Mutating a nanobody against a response regulatory domain

The target is a response regulatory domain-containing protein from Bacteria candidate phyla.

Target sequence: MPTGDGKGRRILVVDDEADIVNLLVEILTREGHQADTAPNGAAALTLVEGREYDLILCDLRMPVLDGPGFYRELQQRRPELVRRLVFITGDALSSSMAAFLSEAARPRLPKPFSVPEIREIVARALSEGQAEPS

Starting nanobody, numbered sequentially along the chain: EVQLVESGGGVVQPGGSLRLSCVASRITFENSWMAWYRQTPGNQRDWLATIVDDEYPAYADSVKGRFTVSRDNAKNTVYLQMNSLRPEDTALYYCRDTNTKYWGQGTLVTVSS

Predicted structure:
Amino acid sequence: MPTGDGKGRRILVVDDEADIVNLLVEILTREGHQADTAPNGAAALTLVEGREYDLILCDLRMPVLDGPGFYRELQQRRPELVRRLVFITGDALSSSMAAFLSEAARPRLPKPFSVPEIREIVARALSEGQAEPS
Amino acid sequence: EVQLVESGGGVVQPGGSLRLSCVASRITFENSWMAWYRQTPGNQRDWLATIVDDEYPAYADSVKGRFTVSRDNAKNTVYLQMNSLRPEDTALYYCRDTNTKYWGQGTLVTVSS
Repeated sequence: MPTGDGKGRRILVVDDEADIVNLLVEILTREGHQADTAPNGAAALTLVEGREYDLILCDLRMPVLDGPGFYRELQQRRPELVRRLVFITGDALSSSMAAFLSEAARPRLPKPFSVPEIREIVARALSEGQAEPS
Repeated sequence: EVQLVESGGGVVQPGGSLRLSCVASRITFENSWMAWYRQTPGNQRDWLATIVDDEYPAYADSVKGRFTVSRDNAKNTVYLQMNSLRPEDTALYYCRDTNTKYWGQGTLVTVSS
């Protein structure tokens, strides 16, 4: 198992769609990262309590606890992790989801995306997620 | 609007092989994440495989080593090569565009003696 000392990062993928999750895990592990997965925001909250993550890729629409719900819980429980959050967005956004994304002001990755786009957003987010608040 | 058409299903004996095809239209196929699922009556669709390019296929444990997903971008086609087929592989097989969540109509595979 790669460690943080091996230059790989630990990334959490939060999405309920098996086809997307498993492909992201494949891409991330081939890039040298370690990936954990959660099928919804509630499972993701449990994981972030037990483990440090350098980046969290989180879908907006999920059962049990969705992306906005996960964001709000993270903001209260682990606010230092909010800067490590990137949202994955779909084709259509409701007005409430669009308002949320504007308020949260986190990087987002709209679908459809390519492997280079994943590599780019992950590299940028890992670099920027380590910055301290001013 | 995306259209997905599966083909290649049929009846085959246990241990046999089939190759399924899925032709996609009206998408930028090079960026499409294409997936195969299957469904038996009364059950949810089960994910089998996803591919964005030939370097990044992913498979469910139940089919790993027996099924191979591939794509031909010039033909806007994704394939599922199914080997060592078993009776429990009998199902309606669907392809899916994972980015836009479109489904095909399905192609029936029956594995029986």

Every structure described here, like every gain, loss or tie, is a computed estimate rather than a measurement.

Problem 1. Would Y56E be predicted to make this binder worse at binding the target or better?

Solution. Far worse. In CDR2, binder Y56 lies against target E26, I27, R30 and V115 and hydrogen bonds to target R119. With glutamate there, the binder cannot be placed reliably. A negative charge probably suits neither the nonpolar I27 and V115 nor the acidic E26. The starting design remains the running best.

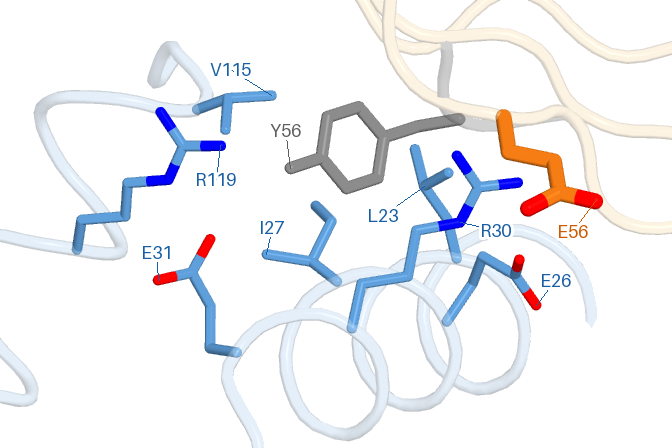
Y56E is overlaid on the earlier pose near target I27, R30, V115 and R119, with the old side chain gray, the new one orange and target residues blue. In every panel, a dashed line is a polar contact in that particular model; the text follows the consensus of the predictions, so the two can differ.

Problem 2. Tag the predicted binding of the E55W candidate with one of: better, worse, tie.

Solution. Worse. Binder E55, in CDR2, hydrogen bonds to target R30 through its backbone. Tryptophan could in principle keep that bond, and the candidate's placement is uncertain, so the contacts leave the loss unexplained.

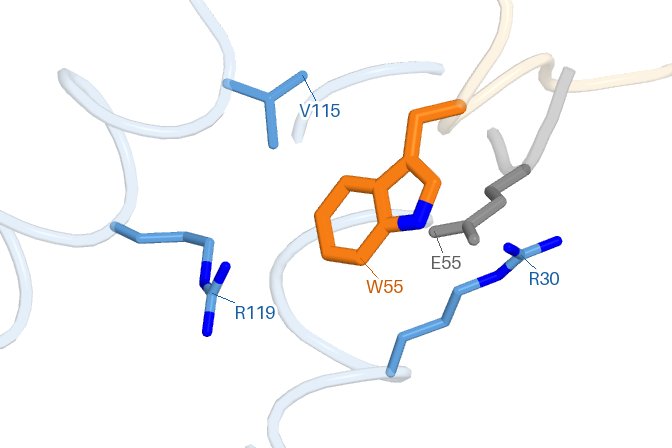
E55W is shown with target R30, V115 and R119.

Problem 3. Is the candidate with T50S and A58L predicted to improve on the running best?

Solution. No, it is a large step backward. In CDR2, binder T50 hydrogen bonds to the backbone of target D19 and touches target L23, while binder A58 rests against target N22 and L23. No dependable arrangement emerges for the candidate. Serine removes a methyl group and leucine may crowd the target helix, but their effects cannot be separated.

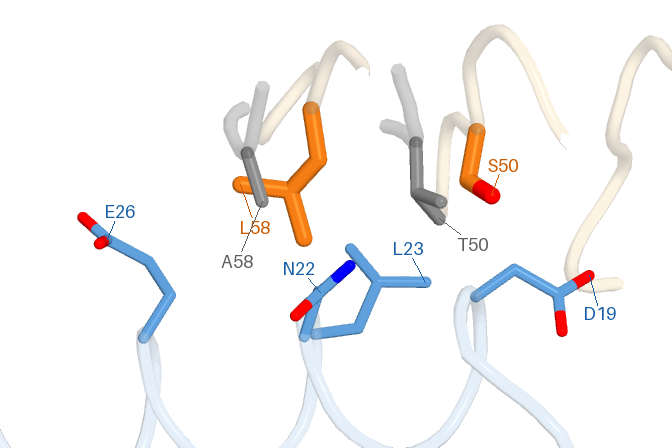
T50S and A58L appear beside target D19, N22, L23 and E26.

Problem 4. Does combining E55R with Y56L enhance predicted binding to the target?

Solution. No, it greatly reduces predicted binding. Arginine reverses the charge at binder position 55, close to target R30, and may be repelled. Leucine lacks the hydroxyl that tyrosine can offer target R119. The new contacts are too uncertain to check either idea.

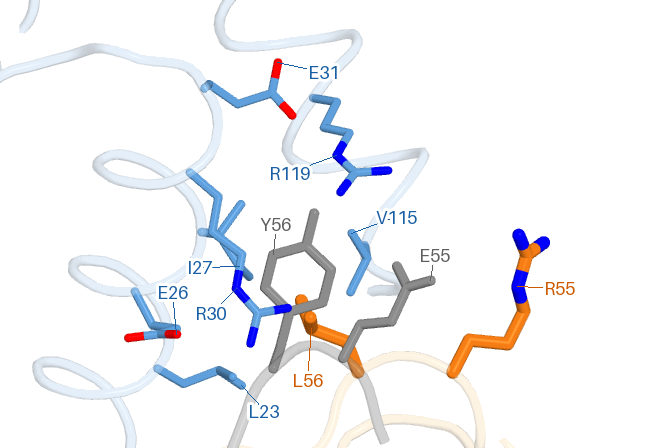
E55R and Y56L are shown with target I27, R30, V115 and R119.

Problem 5. Would A35T together with A58D be expected to make binding worse or better?

Solution. Much worse. Binder A35, in CDR1, touches target D19, and binder A58 meets target N22 and L23. Both mutations enlarge a small side chain facing the helix, and aspartate also brings charge near a leucine. Crowding is plausible, though the candidate has no trustworthy bound structure.

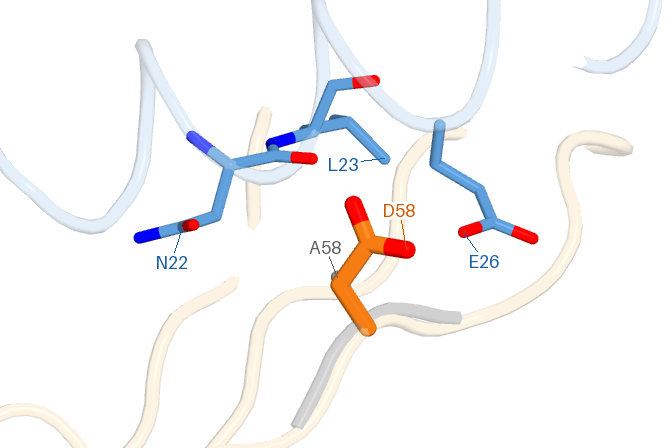
A58D is overlaid on the earlier pose beside target N22, L23 and E26.

Problem 6. Tag the prediction for the D53R candidate: better, worse or tie?

Solution. Worse, by a wide margin. Binder D53, in CDR2, only grazes target V115, yet arginine leaves the binder's position in doubt. So slight a contact does not explain the loss; the longer, oppositely charged side chain may disturb the loop.

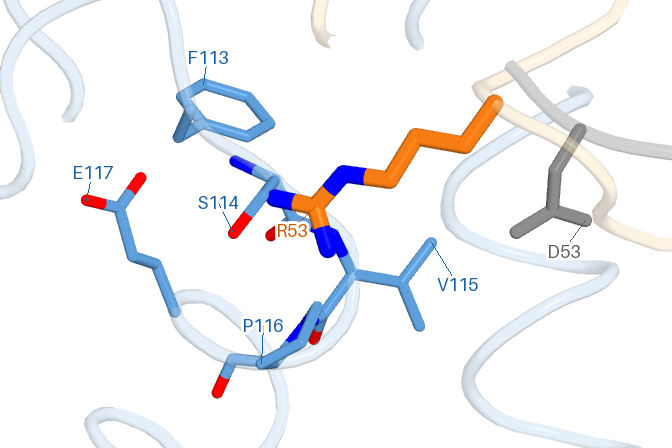
D53R is overlaid on the earlier pose near target S114, V115 and P116.

Problem 7. Is the E55Y candidate predicted to be an improvement on the running best?

Solution. No, it is a step backward. Whether the backbone bond from binder position 55 to target R30 survives is unclear, since the modelled complex is unreliable. Tyrosine and tryptophan both lose, suggesting that glutamate's charge or solubility is useful beside this arginine.

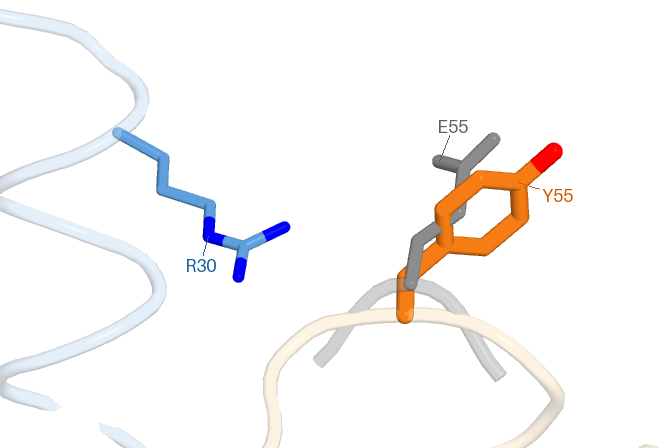
E55Y appears with target R30.

Problem 8. Does Y56L alone enhance predicted binding?

Solution. No, it reduces predicted binding. Leucine cannot reproduce the tyrosine side chain's hydrogen bonding and offers less surface to target I27 and V115, although its own contacts are unresolved. The loss is milder than when E55R accompanies it, which suggests that the arginine adds harm in that pair.

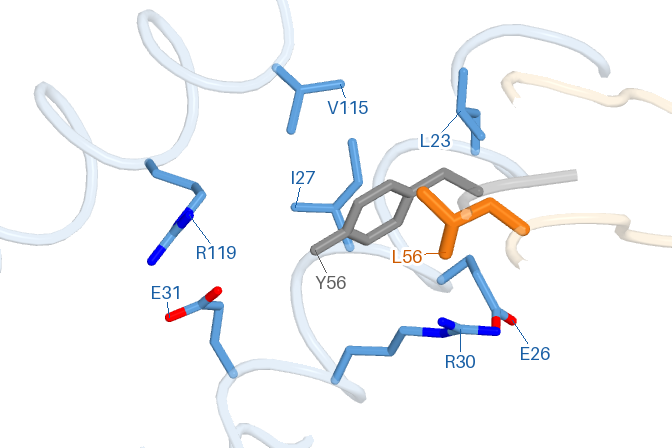
Y56L is shown among target E26, I27, R30, V115 and R119.

Problem 9. Would N99F be predicted to make the binder worse or better?

Solution. Far better. In CDR3, binder N99 touches only target P112, whereas phenylalanine reaches target I20, K111, P112 and F113. The ring probably covers a largely nonpolar patch, including the lysine's hydrocarbon stem, that the small, polar asparagine leaves open. N99F is carried forward as the running best.

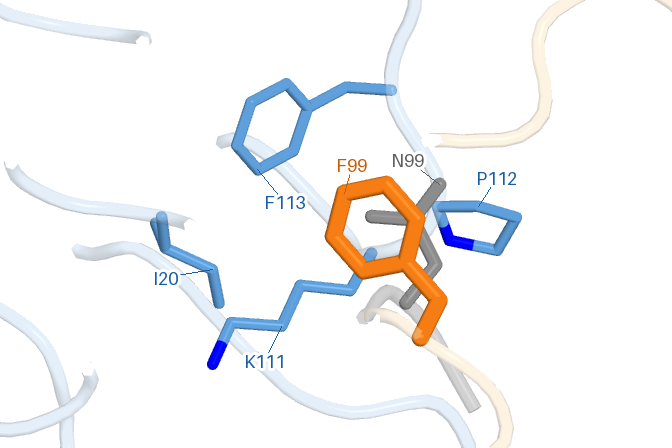
N99F is shown with target I20, K111, P112 and F113.

Problem 10. Tag the expected binding of the candidate with A35S and T50K: better, worse or tie?

Solution. Much worse. Binder A35 and T50 both sit against target D19, and the candidate finds no convincing placement. Lysine might seem a natural partner for aspartate, but it may be too long for the space threonine occupies. The serine could also contribute.

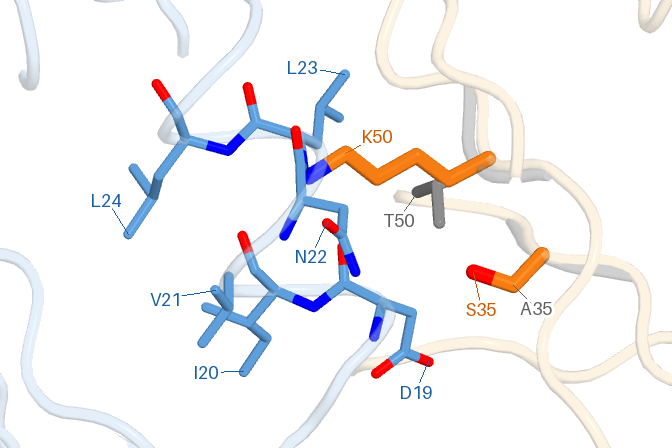
A35S and T50K are overlaid on the earlier pose near target D19, I20 and L23.

Problem 11. Are P57R and T98R together predicted to improve on the running best?

Solution. No, the candidate is roughly equal. In CDR3, binder T98 hydrogen bonds to target D19; arginine instead forms salt bridges with target E17 and D19, still touching I20. Binder position 57 stays at the fringe. Elsewhere, binder T50 and Y56 gain contacts while W33 and A35 lose some, so the changes may cancel. Neither mutation is kept.

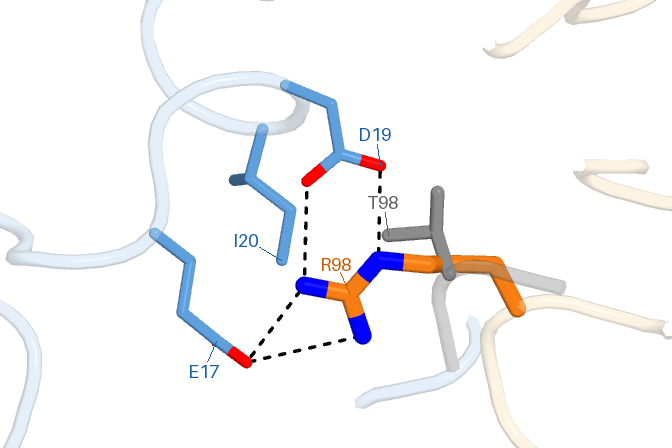
T98R appears beside target E17, D19 and I20.

Problem 12. Does pairing T50V with F99M enhance modelled binding?

Solution. No, it sharply reduces modelled binding. Valine keeps threonine's shape and its contacts with target D19 and L23, but loses the hydrogen bond to the D19 backbone. Methionine still meets target K111, P112 and F113 but misses I20. Binder A58 also shifts from target L23 to N22. Either mutation could account for the drop.

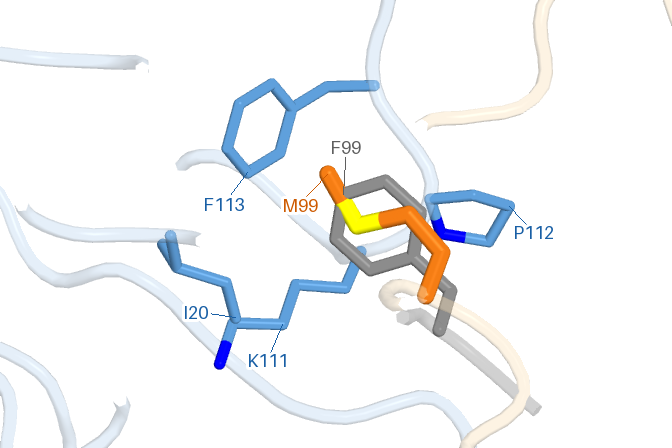
F99M is shown with target I20, K111, P112 and F113.

Problem 13. Would Y56L with P57K be expected to make binding worse or better?

Solution. Better. Binder L56 gives up the bond to target R119, keeps target I27, R30 and V115, and adds L23. Binder K57 only brushes target E26 and R30, much as proline does. Binder W33 loses contact with target I20 and L24 and its bond to the F113 backbone, so the contacts do not readily explain the gain. Since Y56L alone loses in the starting design, its effect may depend on replacing the rigid proline, on adding lysine or on having F99. Both mutations join the running best.

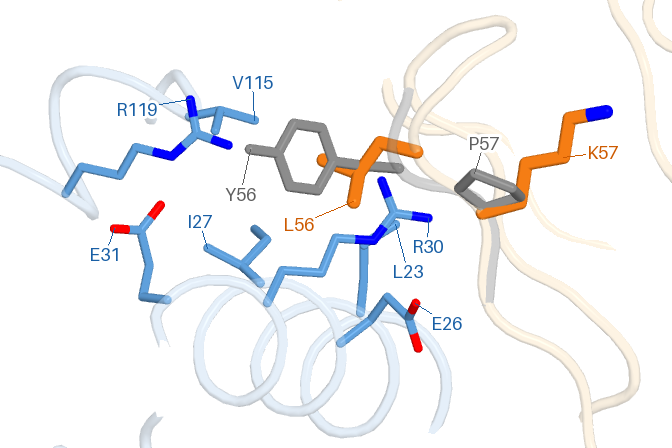
Y56L and P57K appear with target L23, E26, I27, R30 and V115.

Problem 14. Tag the prediction for the candidate with E55G and F99Y: better, worse or tie?

Solution. Far worse. Binder E55 bonds through its backbone to target R30, and binder F99 covers target K111, P112 and F113; their replacements cannot be located with confidence. Glycine may loosen CDR2, or the tyrosine hydroxyl may fit the nonpolar patch poorly.

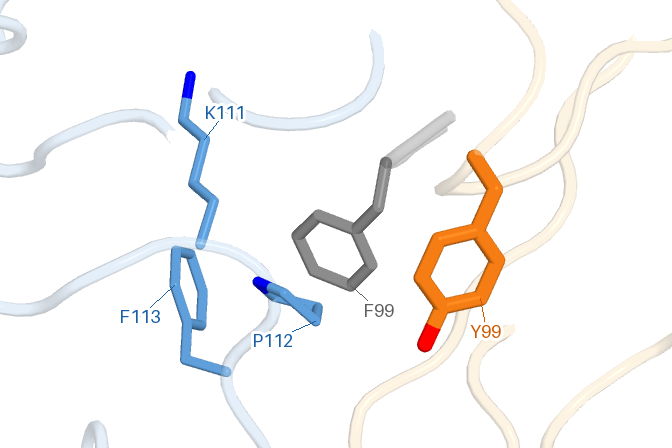
F99Y is overlaid on the earlier pose beside target K111, P112 and F113.

Problem 15. Is the candidate with A35V and L56F predicted to be an improvement?

Solution. No, it is a large step backward. Binder V35 still touches target D19, while binder F56 trades target L23 for R119. Binder T50 and T98 lose their hydrogen bonds to target D19, and binder R96 loses its salt bridge to target E17. Valine may crowd this polar network, though phenylalanine cannot be ruled out.

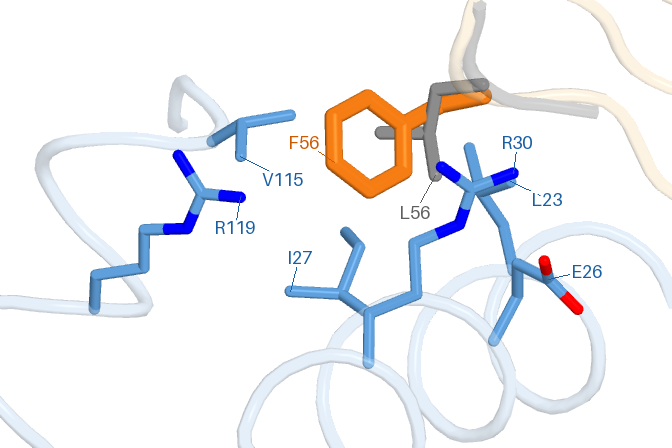
L56F is shown among target L23, I27, R30, V115 and R119.

Problem 16. Do V52A and T98V together enhance predicted binding?

Solution. Yes, they enhance predicted binding. Binder A52 retains target L23, and binder V98 retains target D19 and I20 without threonine's hydrogen bond. Binder D53 now meets target S114 and bonds to the backbone of target V115, which binder D54 also touches. Meanwhile, binder E55 loses its bond to target R30, and binder L56 leaves V115. The smaller alanine may let CDR2 settle differently, but neither mutation is tested alone. Both are kept.

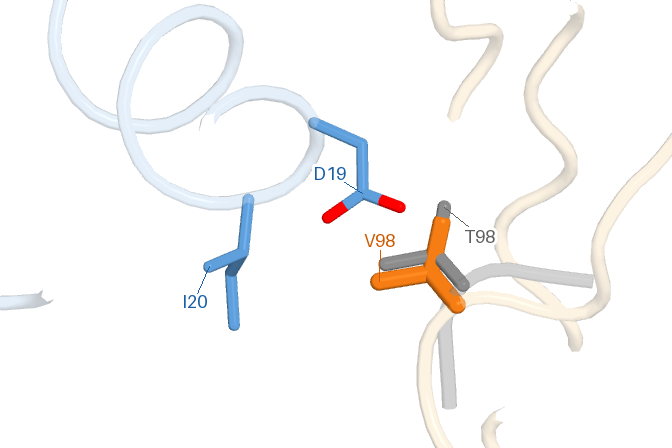
T98V appears beside target D19 and I20.

The best design overall carries V52A, Y56L, P57K, T98V and N99F, and is predicted to bind far better than the start, with a confidently modelled interface.

Final sequence: EVQLVESGGGVVQPGGSLRLSCVASRITFENSWMAWYRQTPGNQRDWLATIADDELKAYADSVKGRFTVSRDNAKNTVYLQMNSLRPEDTALYYCRDVFTKYWGQGTLVTVSS

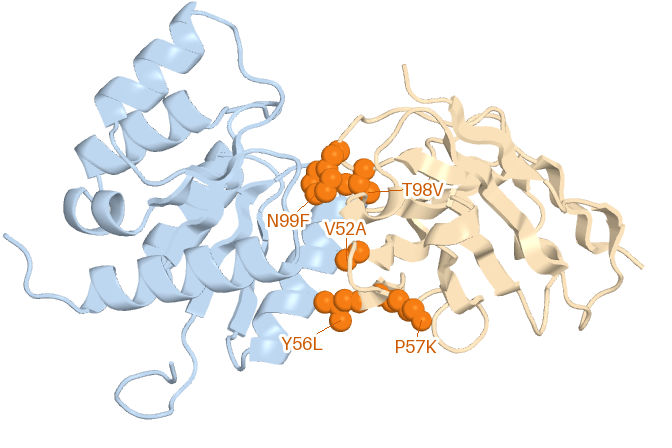
The final complex shows the target in pale blue and the binder in pale orange, with side chains that differ from the start as orange spheres.

The predictions favor a binder that surrounds the target's acidic E17 and D19 with polar partners. Binder R96 forms salt bridges with both, binder K101 pairs with E17, and binder Y37 and T50 hydrogen bond to D19. Nearby, binder W47 lies along the target helix, and binder W33 covers target I20, L23, I27 and F113. Of these binder residues only T50 is varied, so the case for the others rests on modelled contacts.

The clearest preference is phenylalanine at binder position 99, against target K111, P112 and F113. Binder position 56 favors a side chain with nonpolar surface for target I27 and R30: tyrosine at first, or leucine alongside K57 and F99. Binder A52 and V98 are favored as a pair.

The predictions argue against glutamate at binder position 56, arginine at 53 and aromatic residues at 55. They also favor keeping alanine at 35 and 58 and threonine at 50, although that evidence comes entirely from paired mutations.